# Tuning a minibinder against an acetyltransferase domain

A surface rich in carboxylates and exposed backbone is well satisfied by water, so a binder must make up for the hydrogen bonds it displaces while covering what nonpolar surface there is. This site, on an acetyltransferase (GNAT) domain-containing protein from Bacillota, poses that problem to a 64-residue minibinder.

Target sequence: MEYNEFKISDDPSLINLDTIYEFLQKSYWANKRPKEKIRKSIENSLCYGVYHGEKQVGFARVITDYATMYYLADVFIDEEYRGNGIGKKLIEAIINSEDLKDLFGHLCTKDAHTLYEQYHFNRETEKVMIRQPDFLRNR

Starting binder: NRAERRRLAAAVEASLPEQDRPWFREALAEFERENADKITIPWFKNFLRWAMRKVRQRMRARQQ

Backbone model:
Amino acid sequence: MEYNEFKISDDPSLINLDTIYEFLQKSYWANKRPKEKIRKSIENSLCYGVYHGEKQVGFARVITDYATMYYLADVFIDEEYRGNGIGKKLIEAIINSEDLKDLFGHLCTKDAHTLYEQYHFNRETEKVMIRQPDFLRNR
Amino acid sequence: NRAERRRLAAAVEASLPEQDRPWFREALAEFERENADKITIPWFKNFLRWAMRKVRQRMRARQQ
Repeated sequence: MEYNEFKISDDPSLINLDTIYEFLQKSYWANKRPKEKIRKSIENSLCYGVYHGEKQVGFARVITDYATMYYLADVFIDEEYRGNGIGKKLIEAIINSEDLKDLFGHLCTKDAHTLYEQYHFNRETEKVMIRQPDFLRNR
Repeated sequence: NRAERRRLAAAVEASLPEQDRPWFREALAEFERENADKITIPWFKNFLRWAMRKVRQRMRARQQ
């Protein structure tokens, strides 16, 4: 998918672990995630990159069985490239893709509710159950 | 793990329509060029799944 001078692609040959590690270090949710866990997550997910020429400027990771549902994770746009609509185009590419357009979509967000609501992600407070791992409950 | 990757790729290529095999071979070459010494088996299987999805999309486009 292309948008102005940007390319959005799920091609795994374009993925660079070091770049994604640097992106996630700048996030509030994954800045302490070990590089080995990041690598394992990428290997087992459908990953999208945003490219400006040869430079990767964005990332998203999709956990899915390609049959019933997906979970949208680790959406990140390089700060220097924000405010031009590319984050919205990344979300559009994902939700409208042949692999995902007919599946139930899930995500969690701290502060981007308005963004995702534009794409019909709705808060579902009665159906969602979250289990924290033991190390977070027992600290 | 080169031998295991070759076996997996050969099986996938054999399952594809003959007209899509050149595309698959080129996609495979590009993937291995970009990821040379870092390819794990899980990563390679992820690539193969991606390639098969792309071929299915090409097949649907030909039916249009």

All structures and outcomes here come from comparing computed models, and none is measured.

At the start, the binder's third helix supplies most of the interface, with help from Phe31 in helix 2 and Thr40 in the connecting loop. Each round makes its replacements in the baseline, the best design up to that point.

## 1. Ala27 to Gln

Is Ala27 to Gln enhancing, neutral or detrimental for predicted affinity?

Neutral. Ala27, in binder helix 2, has no steady contact with the target, and the longer glutamine only grazes target Asp11. The baseline keeps alanine.

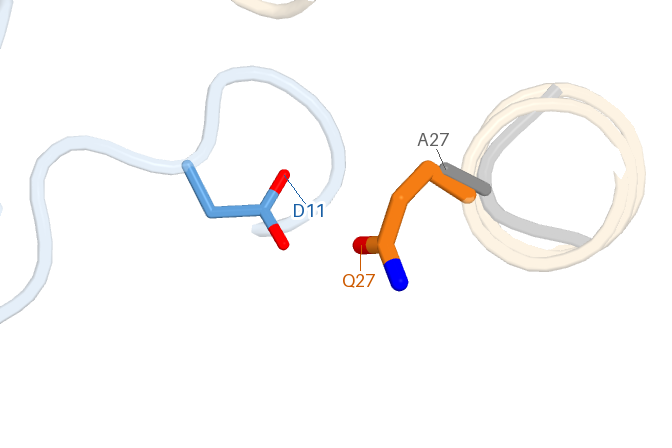
Ala27 to Gln near target Asp11, with the old side chain gray, the new one orange and the target blue. Each close-up shows one of several predicted models, with close polar atoms joined by dashes; the discussion ignores those that don't recur across predictions.

## 2. Arg53 to Asp

Does Arg53 to Asp leave predicted binding unchanged?

No, it goes down. Arg53, in binder helix 3, lies against target Tyr66, hydrogen-bonds to it and forms a salt bridge with target Asp99. The variant cannot be placed reliably, perhaps because a negative charge now faces Asp99. Arginine stays.

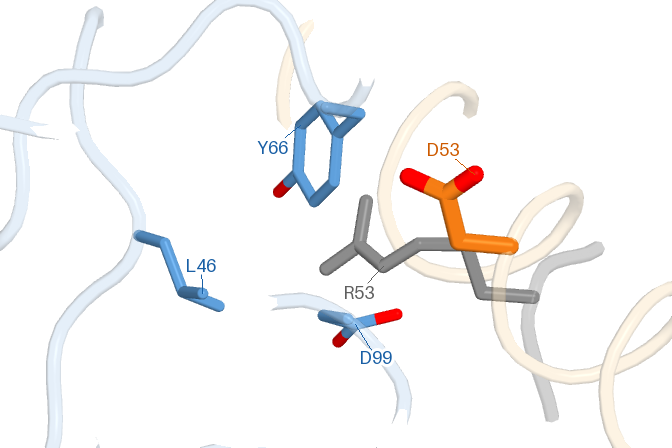
Arg53 to Asp, with target Leu46, Tyr66 and Asp99.

## 3. Asn46 to Ser

What, in brief, is the consequence of Asn46 to Ser?

Reduced predicted binding. Asn46, in binder helix 3, hydrogen-bonds to the backbone of target Ser45. Serine may be too short to span that gap, although the variant's position is too uncertain to confirm it. Asparagine is retained.

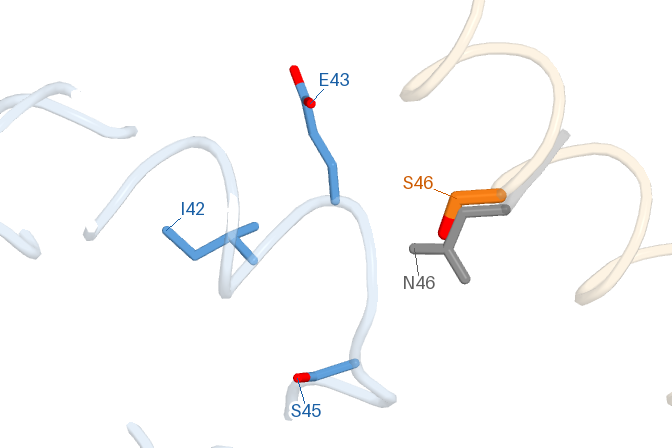
Asn46 to Ser, with target Ile42, Glu43 and Ser45.

## 4. Glu34 to Arg and Gln57 to Asn

Suppose Glu34 to Arg and Gln57 to Asn are introduced together. What happens to binding?

It is predicted to improve greatly. In binder helix 2, Glu34 only brushes target Ser13, whereas arginine bonds to the Ser13 backbone, rests against target Ser13 and Leu14, and forms a salt bridge with target Glu54. In helix 3, residue 57 skims target Glu98 and Asp99 both before and after.

Trading an acid for a base plausibly suits this acidic surface, but neither replacement is tested alone, so the credit cannot be divided. Both enter the baseline.

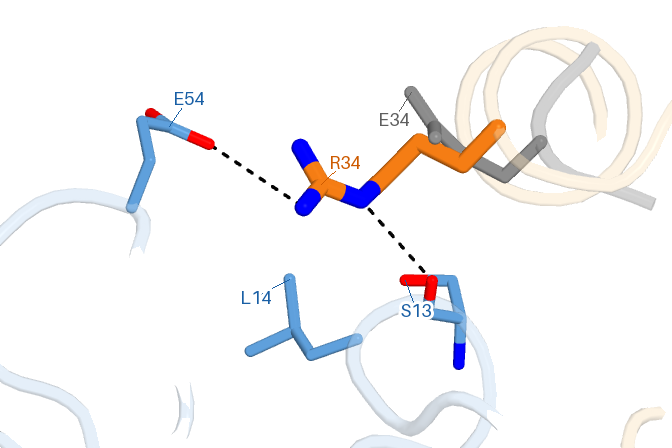
Glu34 to Arg, with target Ser13, Leu14 and Glu54.

## 5. Arg53 to Asn

How should Arg53 to Asn be classed: enhancing, neutral or detrimental?

Enhancing, by prediction. Asparagine stays against target Tyr66 but gives up the hydrogen bond to it and the salt bridge to target Asp99. Meanwhile binder Arg49 gains contact with Tyr66, and binder Lys54 pairs with Asp99. The smaller side chain may make room for these neighbours. Asn53 is carried forward.

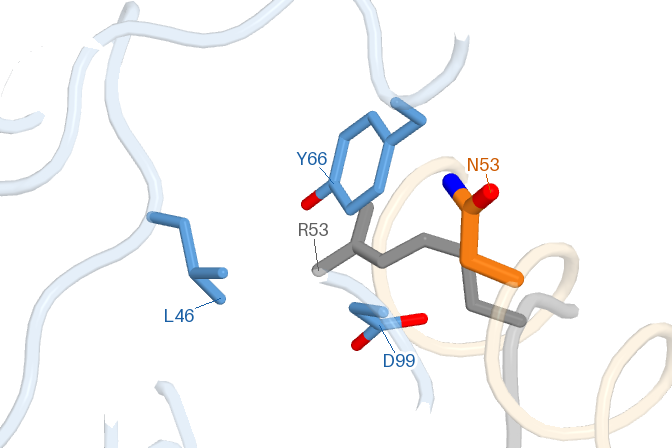
Arg53 to Asn, with target Leu46, Tyr66 and Asp99.

## 6. Asn57 to Tyr

Is modelled binding the same after Asn57 to Tyr?

No, it falls sharply. In the current baseline, binder Asn57 sits against target Glu98 and hydrogen-bonds to target Asp99. Tyrosine contacts both, keeps a bond to Asp99 and adds bonds to the backbone of each. These richer contacts do not explain the loss. Asn57 stays.

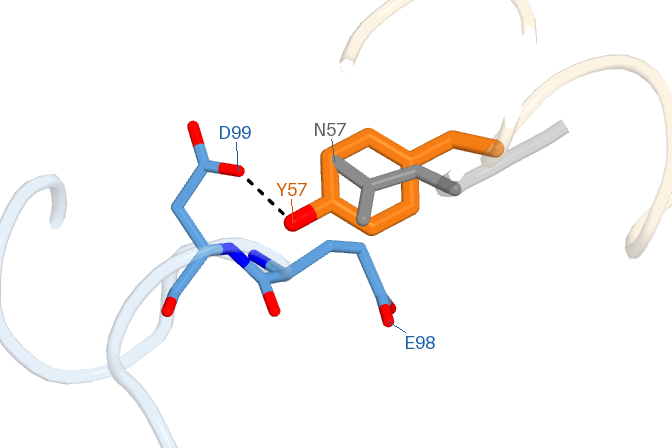
Asn57 to Tyr, with target Glu98 and Asp99.

## 7. Asn57 to Glu

How can the effect of Asn57 to Glu be summarised?

Greatly reduced predicted binding. The binder's asparagine can donate a hydrogen bond to target Asp99, whereas glutamate cannot, and it brings a negative charge toward target Glu98 and Asp99. Repulsion is a reasonable inference, though no dependable arrangement emerges. The baseline stands.

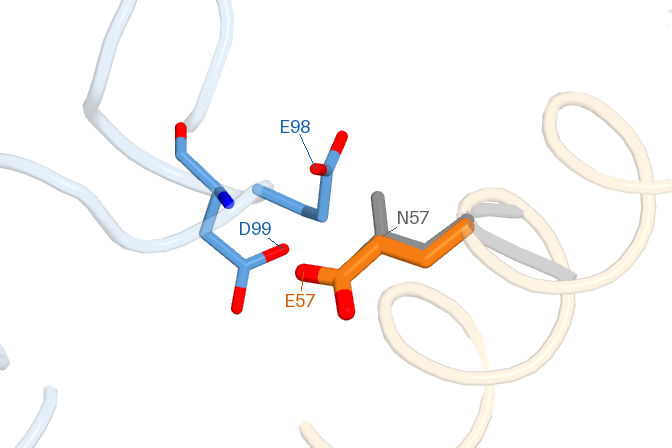
Asn57 to Glu, overlaid on the baseline's pose, with target Glu98 and Asp99.

## 8. Asn53 to Asp and Asn57 to Asp

If the binder takes both Asn53 to Asp and Asn57 to Asp, what follows?

Binding is expected to weaken greatly. The asparagines meet target Tyr66, Glu98 and Asp99, and the variant finds no convincing placement. Aspartate is nearly the same shape as asparagine, which points to charge, but this round cannot apportion the loss. Neither replacement is kept.

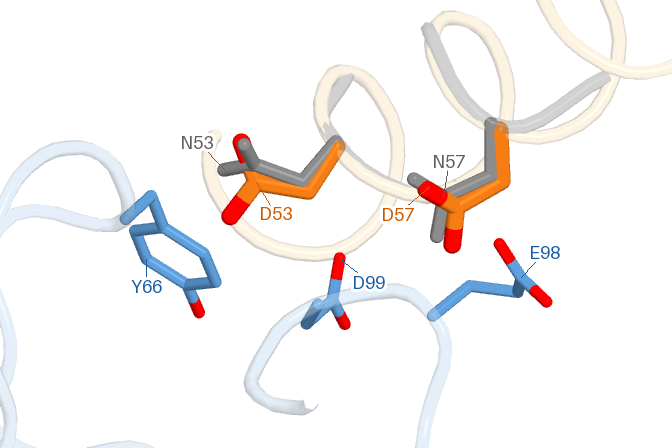
Asn53 to Asp and Asn57 to Asp, overlaid on the baseline's pose, with target Tyr66, Glu98 and Asp99.

## 9. Phe31 to Ser

Does Phe31 to Ser count as enhancing, neutral or detrimental?

About neutral for predicted affinity. The binder's ring covers target Pro12 and Ser13, while serine scarcely reaches Ser13. Binder Trp43 also loses contact with target Ile15 and Ile42, and binder Asn46 shifts a backbone bond from target Glu43 to Ile42. The contacts do not show why this costs so little. Phe31 remains.

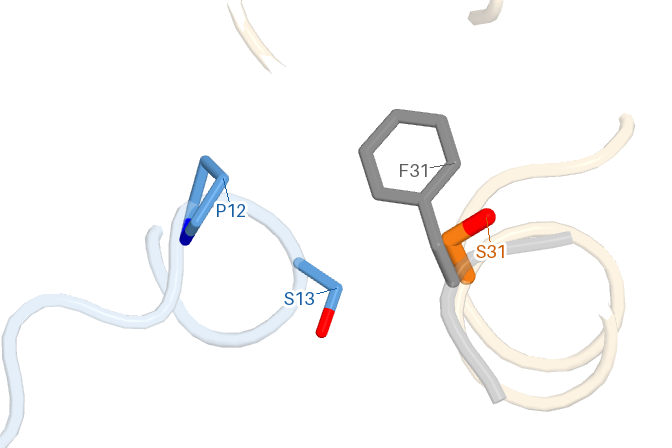
Phe31 to Ser, with target Pro12 and Ser13.

## 10. Asn53 to Trp

Does Asn53 to Trp leave binding as it is?

No, predicted binding goes down. Both side chains lie against target Tyr66, so the large indole gains no new partner. It may crowd neighbouring binder residues, but the contacts leave the cause open. The baseline keeps Asn53.

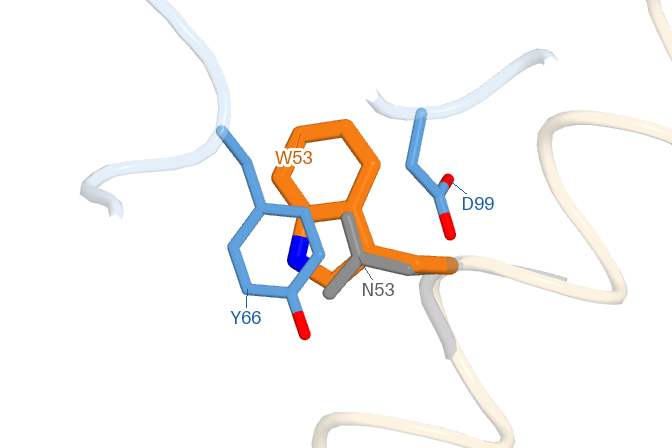
Asn53 to Trp, with target Tyr66 and Asp99.

## 11. Arg34 to Asn

What does Arg34 to Asn amount to for binding?

Essentially unaltered predicted binding. In this baseline, binder Arg34 rests on target Ser13 and Leu14 without its earlier salt bridge. Asparagine loses Leu14 but keeps Ser13 and hydrogen-bonds to its backbone, suggesting that a positive charge is dispensable here. Arg34 is retained.

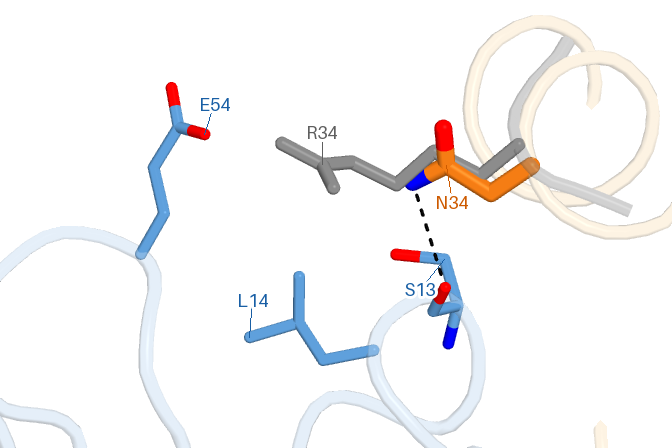
Arg34 to Asn, with target Ser13, Leu14 and Glu54.

## 12. Phe31 to Val

Suppose Phe31 to Val is introduced. How does binding respond?

Little change is predicted. Valine loses target Pro12 and only brushes Ser13. Binder Trp43 leaves target Ile15, Ile42 and Glu43 for Ser13, and binder Asn46 gains a bond to the Ile42 backbone. As with serine, the interface seems able to adjust to losing the ring. The baseline is unchanged.

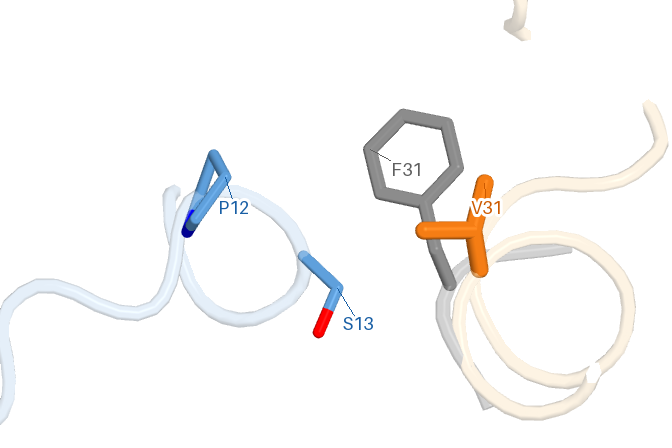
Phe31 to Val, with target Pro12 and Ser13.

## 13. Glu30 to His

Which describes Glu30 to His: enhancing, neutral or detrimental?

Neutral, as modelled. Glu30, in binder helix 2, makes glancing contact with target Ser13, and histidine makes similarly faint contact with target Asp11 and Ser13. The position appears peripheral, and glutamate stays.

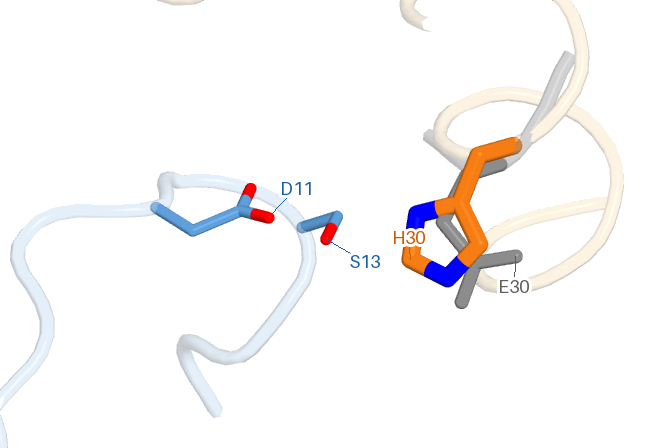
Glu30 to His, with target Asp11 and Ser13.

## 14. Lys54 to Ile

Is binding unaffected by Lys54 to Ile?

No, it drops steeply in the prediction. Lys54, in binder helix 3, forms salt bridges with target Asp10 and Asp99, linking distant parts of the target sequence. Isoleucine has no charge to offer either acid, which may be why the variant lacks a reliable fit. Lysine stays.

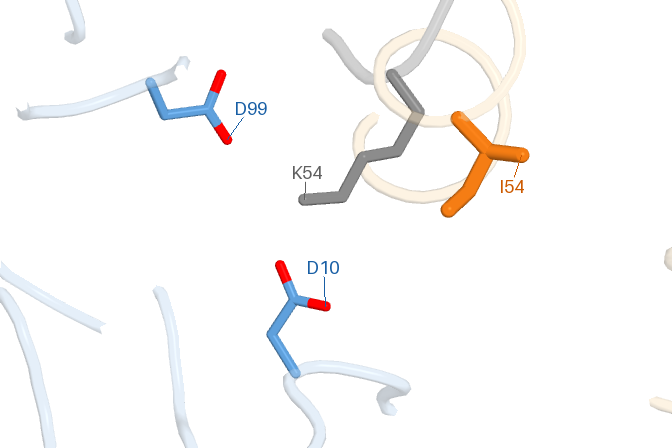
Lys54 to Ile, with target Asp10 and Asp99.

## 15. Trp50 to Tyr and Asn53 to Arg

What is the net consequence of Trp50 to Tyr with Asn53 to Arg?

Much weaker predicted binding. Trp50, in binder helix 3, lies across target Asp10, Asp11 and Pro12 and hydrogen-bonds to the side chain and backbone of Asp10. Tyrosine covers the same residues without those bonds. Arg53 keeps contact with target Tyr66, adding a hydrogen bond to it and salt bridges to target Asp10 and Asp99.

Elsewhere in the binder, Phe31 loses Pro12, Arg49 loses Tyr66 and Lys54 loses Asp99. This reverses the contact gains of round 5, so arginine may compete with its neighbours, but either replacement could contribute to the loss. Both are dropped.

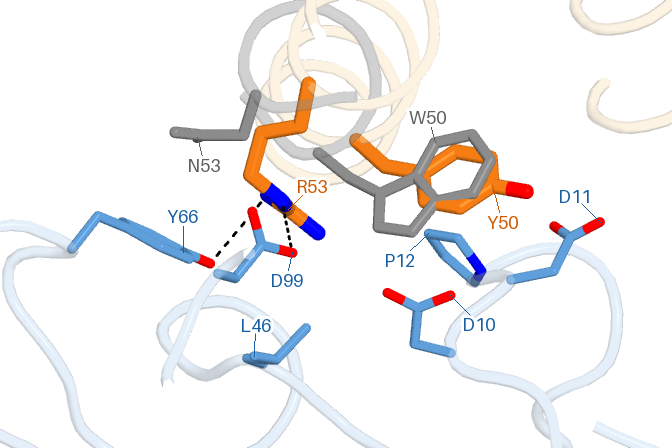
Trp50 to Tyr and Asn53 to Arg, with target Asp10, Asp11, Pro12, Leu46, Tyr66 and Asp99.

## 16. Asn57 to Asp

What happens if Asn57 to Asp is made alone?

Binding is expected to weaken greatly, and the variant's placement is uncertain. The amide that meets target Glu98 and Asp99 becomes an acid of similar size, again suggesting repulsion. This half of round 8 is thus enough for a large loss. Asn57 remains.

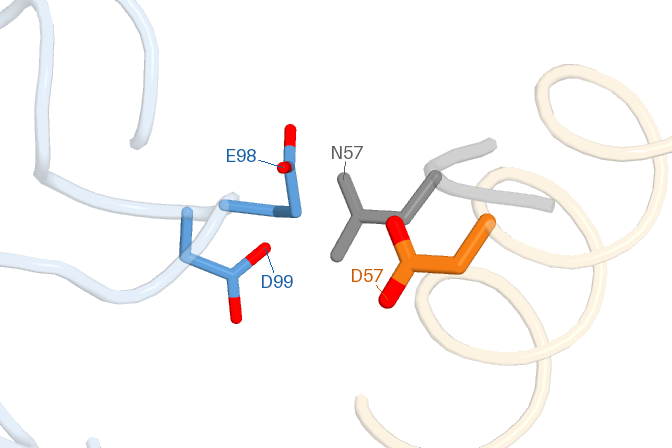
Asn57 to Asp, with target Glu98 and Asp99.

## 17. Trp50 to Phe and Lys54 to Arg

Are Trp50 to Phe and Lys54 to Arg jointly enhancing, neutral or detrimental?

Strongly detrimental to predicted affinity, with no trustworthy structure for the complex. Phenylalanine lacks the indole NH available for bonding to target Asp10. Arginine keeps the charge but may fit less well than lysine between target Asp10 and Asp99. Their effects cannot be separated, and neither is adopted.

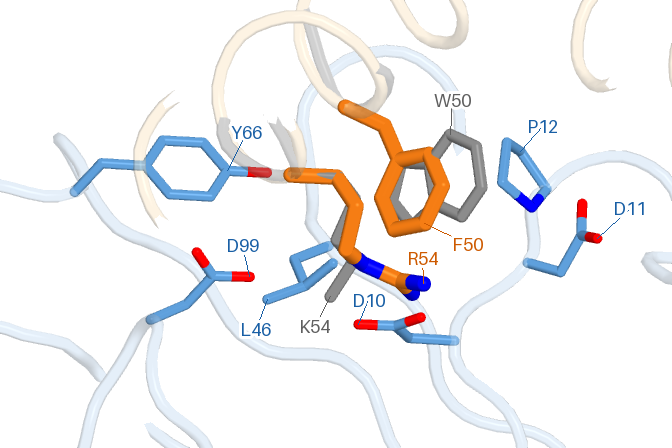
Trp50 to Phe and Lys54 to Arg, overlaid on the baseline's pose, with target Asp10, Asp11, Pro12, Leu46, Tyr66 and Asp99.

## 18. Lys54 to Gln

Does Lys54 to Gln leave computed binding unchanged?

No, it falls a long way, and the variant cannot be positioned with confidence. Glutamine is long and polar but cannot form lysine's salt bridges to target Asp10 and Asp99. Together with the isoleucine result, this suggests that the charge matters. Lys54 is kept.

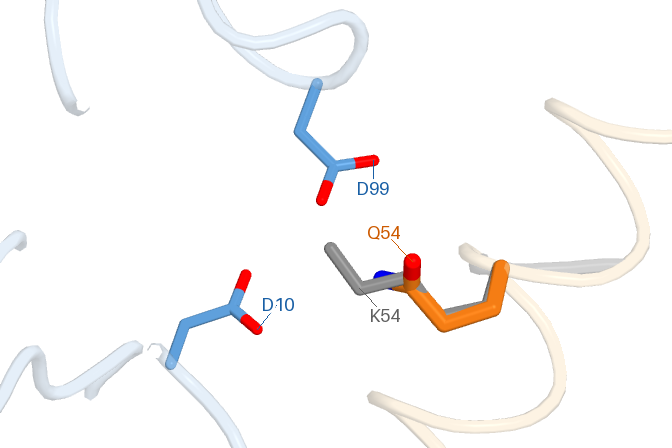
Lys54 to Gln, overlaid on the baseline's pose, with target Asp10 and Asp99.

## 19. Asn35 to Gln

In short, what does Asn35 to Gln do?

It greatly enhances predicted binding. Asn35, in binder helix 2, hardly reaches target Ser13, whereas glutamine hydrogen-bonds to the backbone of target Ser13 and Ile15. An extra methylene apparently brings the same amide within bonding range. Gln35 joins the baseline.

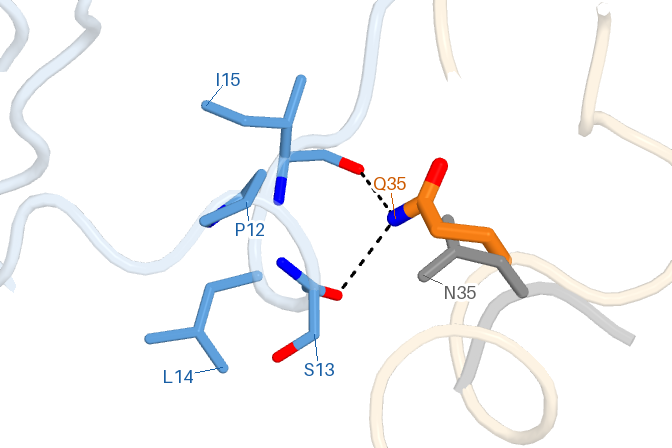
Asn35 to Gln, with target Pro12, Ser13, Leu14 and Ile15.

## What this target wants

The best design carries Glu34 to Arg, Asn35 to Gln, Arg53 to Asn and Gln57 to Asn. It is predicted to bind far better than the start, with a confidently modelled interface.

Final binder: NRAERRRLAAAVEASLPEQDRPWFREALAEFERRQADKITIPWFKNFLRWAMNKVRNRMRARQQ

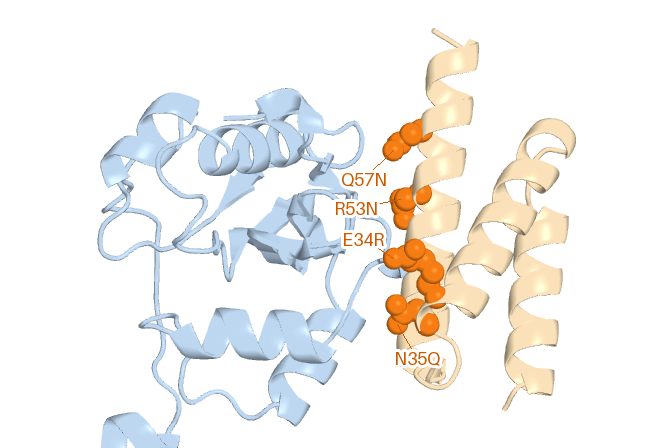
The final complex, with the target pale blue, the binder pale orange and side chains that differ from the start as orange spheres.

In binder helix 3, the predictions favor lysine at 54, between target Asp10 and Asp99, and compact neutral amides at 53, beside target Tyr66, and at 57, beside target Glu98 and Asp99. They prefer asparagine to serine at 46 for bonding to target backbone. Binder Trp50 looks worth keeping, although it is only replaced in pairs. Binder Thr40, Pro42, Trp43, Phe47 and Arg49 also make contact but go untested.

In binder helix 2, the predictions favor glutamine at 35, long enough to reach the backbone of target Ser13 and Ile15. Position 34 accepts arginine or asparagine, and positions 27, 30 and 31 tolerate the replacements tried.

They disfavor acids at binder positions 53 and 57, tryptophan at 53, tyrosine at 57 and uncharged residues at 54.